The target is the large ribosomal subunit protein eL31 from an unclassified member of Candidatus Heimdallarchaeota. Its binding site combines an acidic stretch near the N-terminus with a strand surface of mixed hydrophobic and charged residues.

Target sequence: MSEDIKDLDSEIIDQRTVTISFSKPVYGDNVPRRKRTPHALKYLKNIIQRHWDVDNVIIDPEVNRAIWKRGIQYPPRKITVKIIKSEEDSVEVFLAD

The binder is a nanobody, numbered sequentially along its chain rather than by an antibody scheme.

Starting sequence: QVQLVETGGGSVQAGDSLTLSCAASERSFRPYVTGWYRQVPGKEREPVAALRVLLGRENYADSVEGRFTISRDNAKNTMYLRMSSLKPEDTAVYYCAAILFYRGEPAQRYWGQGTQVTVSS

A model of the two together, with the target as the first chain:
Amino acid sequence: MSEDIKDLDSEIIDQRTVTISFSKPVYGDNVPRRKRTPHALKYLKNIIQRHWDVDNVIIDPEVNRAIWKRGIQYPPRKITVKIIKSEEDSVEVFLAD
Amino acid sequence: QVQLVETGGGSVQAGDSLTLSCAASERSFRPYVTGWYRQVPGKEREPVAALRVLLGRENYADSVEGRFTISRDNAKNTMYLRMSSLKPEDTAVYYCAAILFYRGEPAQRYWGQGTQVTVSS
Repeated sequence: MSEDIKDLDSEIIDQRTVTISFSKPVYGDNVPRRKRTPHALKYLKNIIQRHWDVDNVIIDPEVNRAIWKRGIQYPPRKITVKIIKSEEDSVEVFLAD
Repeated sequence: QVQLVETGGGSVQAGDSLTLSCAASERSFRPYVTGWYRQVPGKEREPVAALRVLLGRENYADSVEGRFTISRDNAKNTMYLRMSSLKPEDTAVYYCAAILFYRGEPAQRYWGQGTQVTVSS
């Protein structure tokens, strides 16, 4: 009888779904149009780092693709993500659809 | 909802190898965690192997560590359990499982139908 492996979901410390707006920090600030999409990704990482007090924010490639979908000048105005914390200093970020 | 379909089960001799496959019905399937469980009649399902997909972390039950390997092919939306050095004690119905969520819903576990693995001495 094995006692070493836990249930697949037993290591989740916290999970939350949040919507993050890029309207003010990306479209409303003086961000050059050709830097908008990279800036949106940096903003997303930074705000999650601050709110969850973690050093490592690991973005699922699907989130990156969603932000880049309309190219470098036109990130979405907002994005809804699922944030899962399973380690003390790391969170994983997924599309919430 | 996603449906998981296992293949690759069968009867083998002790010491043989066998690879189980689990295909997902959705092309954009991105589980948070995927894994394999097994069940012997009269006992509860027990975890065998798990994979944290984004992190790449693998976990194994003590009874299979060193003999079994879990993996995933992102391009094919297929999960695998490579089983080597099989023992009669590994005889069970093997289920693949995944943890994922849909918009507005908490993460949930989804199960395959199971595939029989029988190991003869």

All structures and binding effects here are computed predictions, not laboratory observations. Each mutant is made from, and compared with, the working design, which is the best one so far.

## T34V

What does T34V do in CDR1? The predicted effect is positive. Either side chain only grazes the target's Leu8, so the gain is probably indirect. The binder's Tyr32 acquires hydrogen bonds to target Ser86 and Glu92, and its Phe101 now rests against Ile84. Meanwhile, binder Arg52 loses its bond to Ser86 and binder Arg103 leaves Asp97. T34V enters the working design.

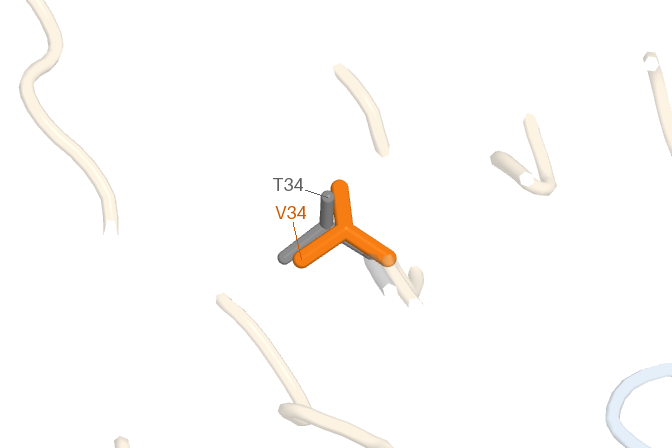
T34V, with no target residue near enough to draw; close-ups show the old side chain in gray, the new in orange and target residues in blue. Only one of the repeated predictions is pictured each time, with dashes for its possible hydrogen bonds; the discussion ignores those that don't recur across predictions.

## L55I

How does L55I fare in CDR2? Its predicted effect is positive. Leucine lies against the target's Ile58 and Glu92, whereas isoleucine touches only Ile58, and binder Tyr32 gives up its hydrogen bond to Glu92. These losses do not explain the gain, though branching nearer the backbone may suit the loop. L55I is carried forward.

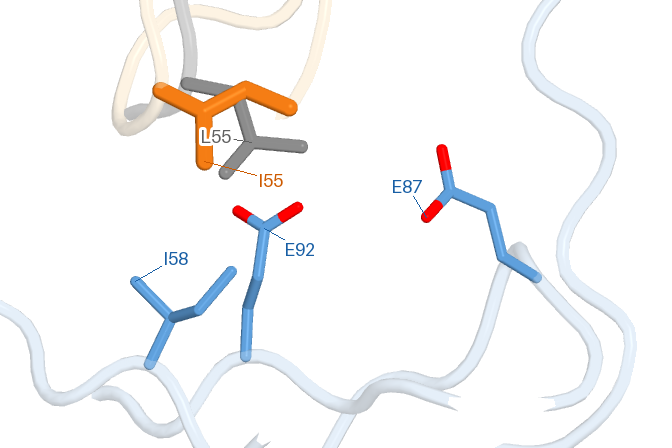
L55I beside target Ile58, Glu87 and Glu92.

## F29V

Does F29V in CDR1 make a difference? The predicted effect is neutral. Neither residue holds a steady contact with the target. Elsewhere, binder Val33 and Arg52 settle against target Asp7, and binder Ala50 against Leu8, while binder Arg109 loses its salt bridge to Asp9. These shifts may offset each other, and Phe29 stays.

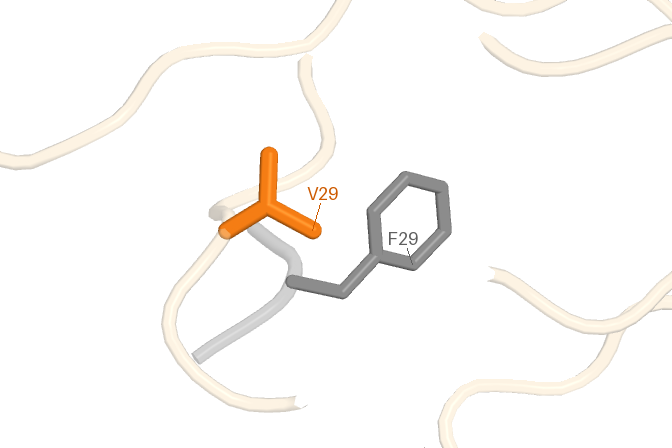
F29V, with no target residue close enough to show.

## Y32G

What follows from Y32G in CDR1? The predicted effect is strongly negative. Tyrosine fits against the target's Ile12, Ile84, Glu92 and Phe94 and hydrogen-bonds to Ser86, whereas glycine has no lasting contact. Binder Ile55 also leaves Ile58, and binder Phe101 and Glu105 leave Lys82. New polar links from CDR2 to target Ser86 and Glu11 apparently cannot replace a ring covering hydrophobic surface. Tyr32 is retained.

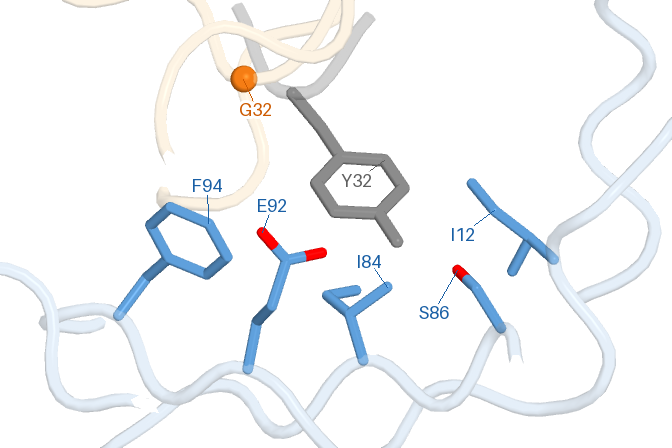
Y32G with target Ile12, Ile84, Ser86, Glu92 and Phe94.

## L54D

What happens with L54D in CDR2? The predicted effect is negative and large. Leucine nestles among the target's Ile58, Asp60, Glu92 and Phe94, but the mutant cannot be placed reliably on the target. Aspartate probably both removes hydrophobic contact and brings a negative charge close to acidic neighbours. The mutation is dropped.

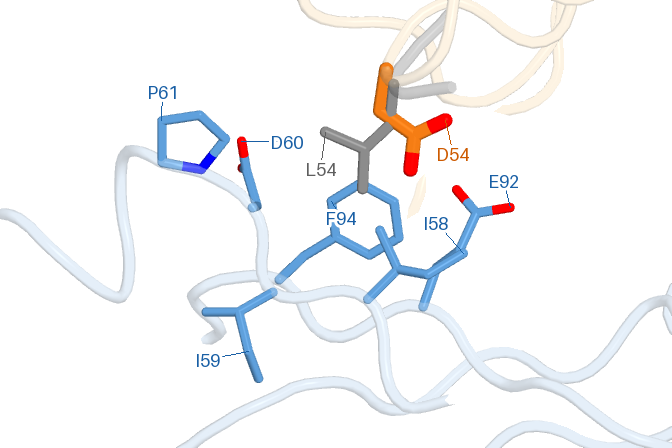
L54D among target Ile58, Asp60, Glu92 and Phe94.

## Y32K and L54A

How do Y32K in CDR1 and L54A in CDR2 work together? Their predicted effect is strongly negative. The original residues both touch the target's Glu92 and Phe94, and without them no dependable binding arrangement emerges. Lysine could complement the nearby acid, but it lacks a flat ring, and alanine covers less than leucine. The share of each mutation is unknown, and neither is kept.

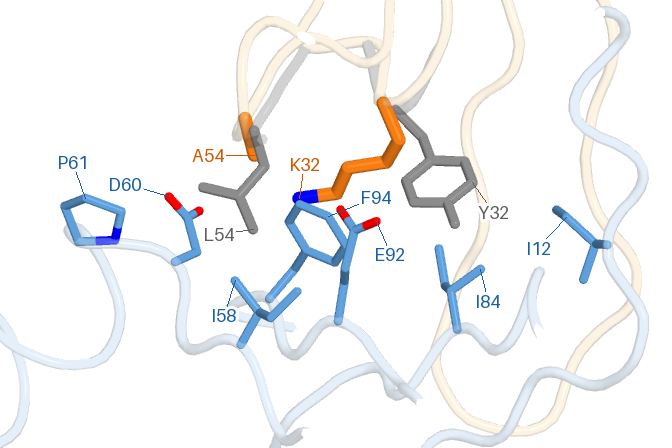
Y32K and L54A near target Ile12, Ile58, Ile84, Glu92 and Phe94.

## R109S

What is the result of R109S in CDR3? A large negative effect is predicted. Arginine forms a salt bridge with the target's Asp9; with serine, the binder's position becomes uncertain. A short, neutral side chain presumably lacks the reach and charge to hold this acidic stretch. Arg109 remains.

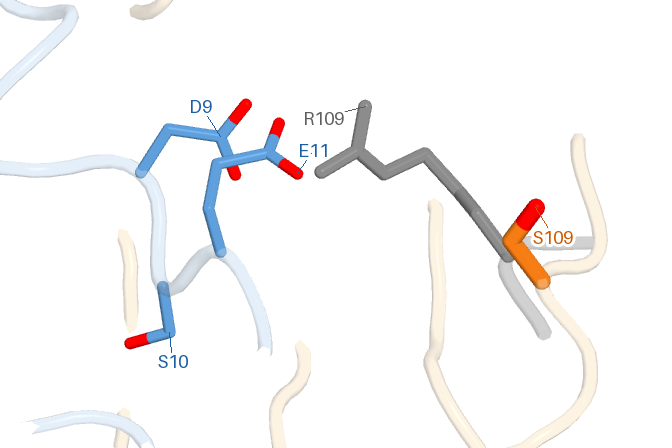
R109S beside target Asp9, Ser10 and Glu11.

## N59I and F101Q

What comes of pairing N59I in CDR2 with F101Q in CDR3? The predicted effect is sharply negative. In the working design, Asn59 has no persistent target contact, while Phe101 lies against the target's Lys82, Ile84 and Phe94. The mutant has no convincing placement. Exchanging that ring for a polar amide is a plausible cause, but this pair cannot establish it. Both mutations are discarded.

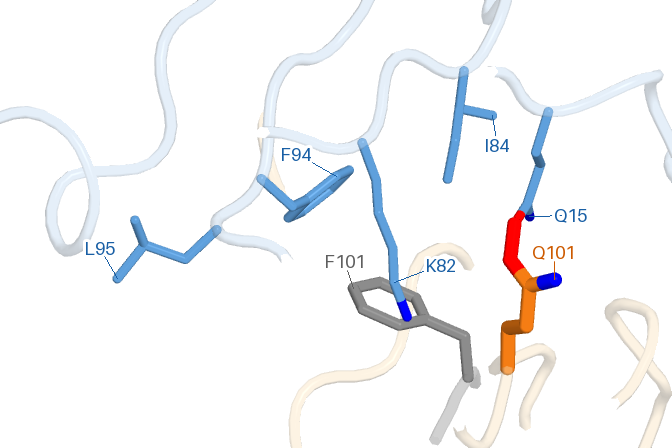
F101Q with target Gln15, Lys82, Ile84 and Phe94.

## L54I and A107Y

How does the binder respond to L54I in CDR2 plus A107Y in CDR3? The predicted effect is strongly negative. Leu54 sits against the target's Ile58, Asp60, Glu92 and Phe94, and the backbone of Ala107 hydrogen-bonds to target Gln15. The mutant's complex is too uncertain to read. Isoleucine's different shape or tyrosine's bulk could be responsible, and neither is adopted.

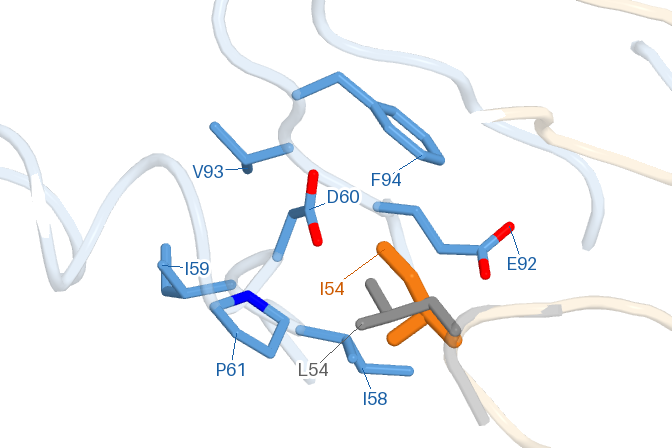
L54I near target Ile58, Asp60, Glu92 and Phe94.

## R52A and R57L

What do R52A and R57L do in CDR2? Together they have a large negative predicted effect. Arg52 forms a salt bridge with the target's Glu92, and Arg57 with Glu87. Alanine and leucine can form neither, and no trustworthy complex is found. Charge pairing likely matters here, although the arginines' separate contributions are unresolved. Both stay.

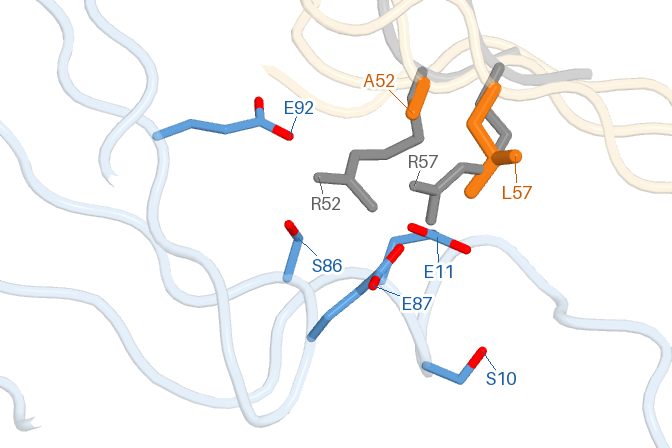
R52A and R57L with target Glu11, Ser86, Glu87 and Glu92.

## R52Y and R57A

And R52Y with R57A, at the same positions? The predicted effect is again strongly negative. The partners of target Glu92 and Glu87 are gone, and the binder has no well-defined position. Tyrosine offers bulk and a hydrogen-bonding group but no positive charge, which supports the inference that this patch favors basic residues. The working design is unchanged.

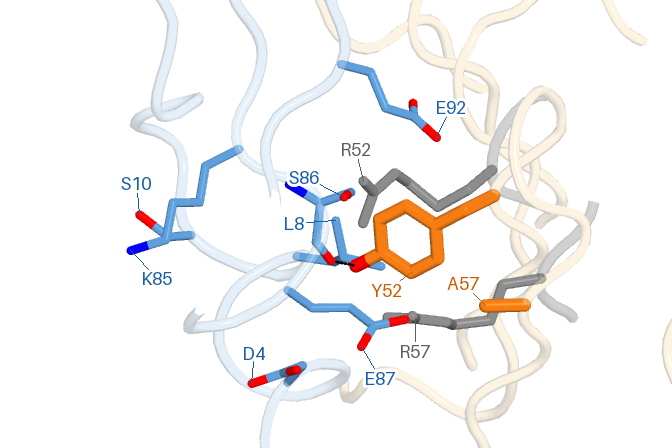
R52Y and R57A near target Ser86, Glu87 and Glu92.

## E105F and R109F

What is the effect of E105F and R109F in CDR3? It is predicted to be heavily negative. Glu105 hydrogen-bonds through its backbone to the target's Lys82, and Arg109 pairs with Asp9. The mutant yields no reliable arrangement. Losing the charge at 109 would fit the R109S result, though E105F may contribute too. Neither is carried forward.

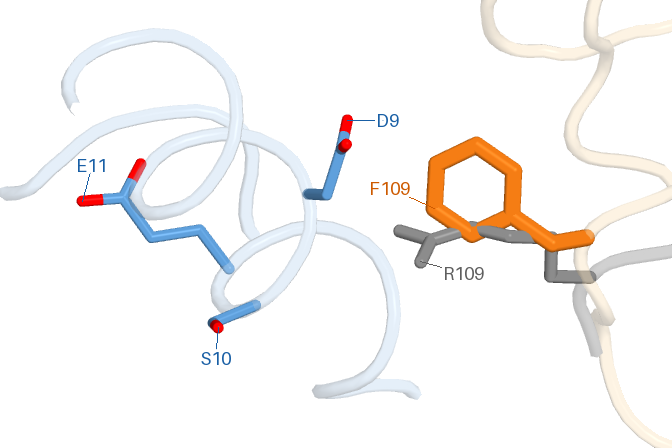
R109F beside target Asp9, Ser10 and Glu11.

## V33Y and F101E

How do V33Y in CDR1 and F101E in CDR3 fare? Their predicted effect is negative, by a wide margin. Val33 has no stable target contact, whereas Phe101 touches the target's Lys82, Ile84 and Phe94. The mutant cannot be positioned with confidence. Glutamate might pair with Lys82 but is a poor match for the hydrophobic residues, and the added tyrosine could cause crowding. Both are set aside.

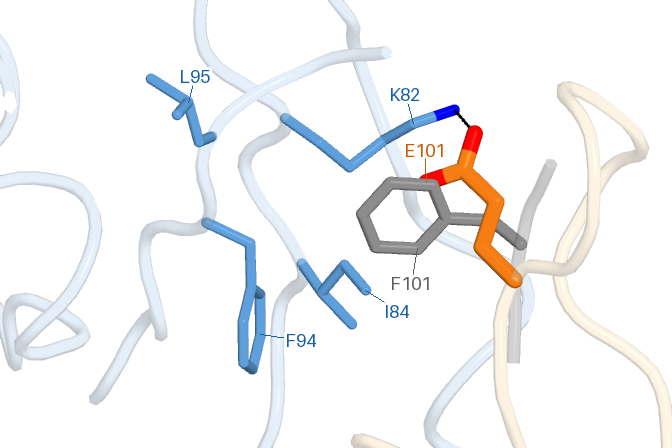
F101E with target Lys82, Ile84, Phe94 and Leu95.

## Y32E

What does Y32E bring to CDR1? The predicted effect is strongly negative. Tyrosine covers the target's Ile12, Ile84 and Phe94 and reaches Ser86 and Glu92; with glutamate, no credible complex forms in the model. Repulsion from Glu92 may play a part, but the missing ring is what the glycine, lysine and glutamate mutants share. Tyr32 stays.

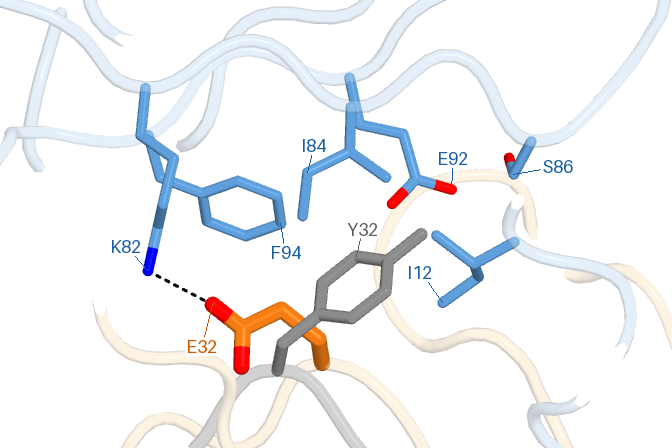
Y32E among target Ile12, Ile84, Ser86, Glu92 and Phe94.

## Q108R

Does Q108R in CDR3 change anything? The predicted effect is essentially neutral. Neither glutamine nor arginine engages the target consistently. Extra positive charge seems to offer little without a partner, even against an acidic site. The working design keeps Gln108.

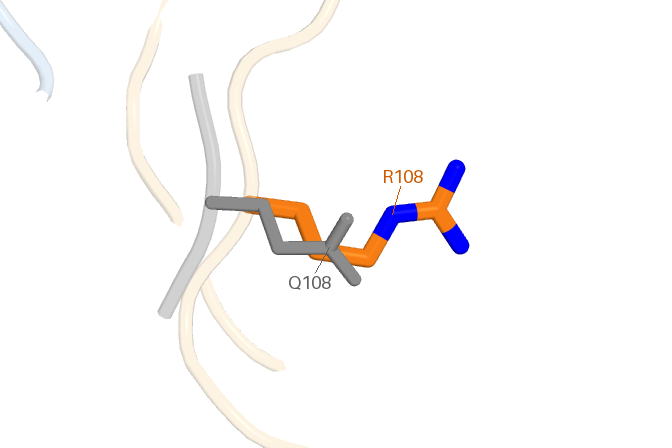
Q108R, with no target residue within drawing distance.

## R30T and P31V

What happens when R30T and P31V are combined in CDR1? The predicted effect is positive. Arg30's salt bridge to the target's Asp60 gives way to a contact between Thr30 and target Phe94, while neither residue at 31 touches the target steadily. Binder Val33 now meets target Glu11, and binder Arg52 gains a salt bridge to it. The loop may settle more favorably, but neither mutation can be credited alone. Both join the working design.

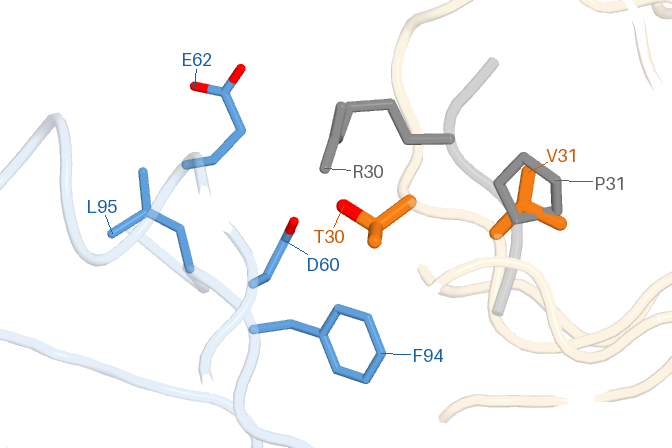
R30T and P31V near target Asp60, Glu62, Phe94 and Leu95.

## F101Q

What does F101Q do by itself in CDR3? The predicted effect is large and negative. Phenylalanine now lies against the target's Lys82 and Phe94; glutamine instead hydrogen-bonds to Gln15, and the binder shifts. Binder Tyr32 gains a bond to Lys82, and Val33 and Ala50 meet target Asp7 and Leu8. However, the links from binder Val33, Tyr37 and Arg52 to target Glu11, Asp7 and Glu87, respectively, are lost. The ring appears to help seat the whole binder, and it is retained.

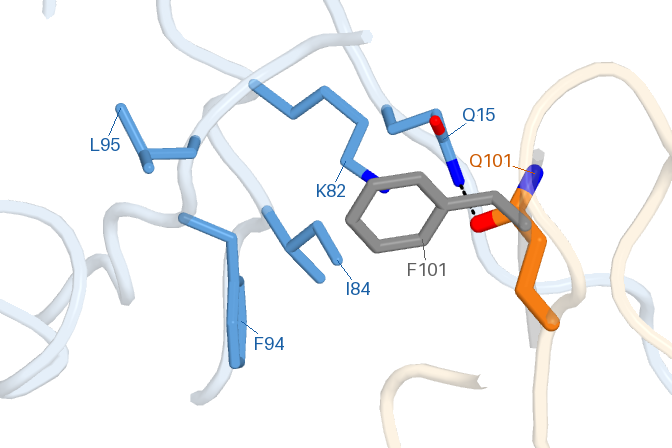
F101Q beside target Gln15, Lys82, Ile84 and Phe94.

## I55T and P106F

What results from I55T in CDR2 with P106F in CDR3? The predicted effect is negative. Threonine preserves isoleucine's contact with the target's Ile58, and phenylalanine rests on target Gln15, where proline only brushes Gln15 and Lys82. The contacts leave the decline unexplained; a more polar residue at 55 or the loss of proline's rigidity could be involved. Neither mutation is kept.

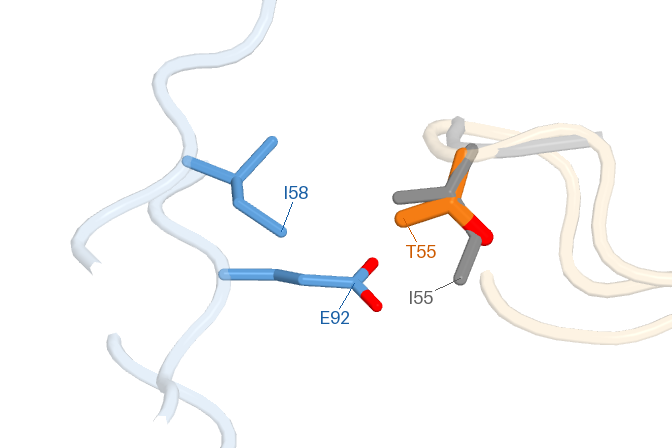
I55T with target Ile58 and Glu92.

## What the target favors

The best design overall carries R30T, P31V, T34V and L55I. Its predicted binding is far better than the starting design's, and its interface is modelled with confidence.

Final sequence: QVQLVETGGGSVQAGDSLTLSCAASERSFTVYVVGWYRQVPGKEREPVAALRVLIGRENYADSVEGRFTISRDNAKNTMYLRMSSLKPEDTAVYYCAAILFYRGEPAQRYWGQGTQVTVSS

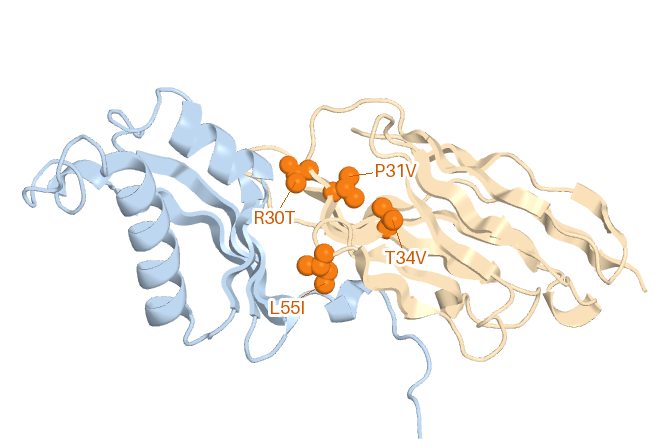
The whole final complex, with the target in pale blue, the binder in pale orange and side chains that differ from the start as orange spheres.

The predictions favor hydrophobic cover for the target's strands: an aromatic Tyr32 over Ile12, Ile84 and Phe94, Leu54 against Ile58 and Phe94, and Phe101 against Lys82 and Phe94. Binder Ile55 and Thr30 add contacts with Ile58 and Phe94, respectively.

Around this core, they favor arginines with acidic partners. Binder Arg109 pairs with Asp7 and Asp9, Arg52 with Glu11, Glu87 and Glu92, and Arg57 with Glu87, although the last two arginines are only tested together. Binder Tyr37, Pro47 and Ile99, left untested, also hold the target's N-terminal stretch.

The predictions argue against glycine or glutamate at binder position 32, aspartate at 54, glutamine at 101, serine at 109, and removing both CDR2 arginines. They favor preserving these anchors and refining their neighbours with modest, uncharged side chains.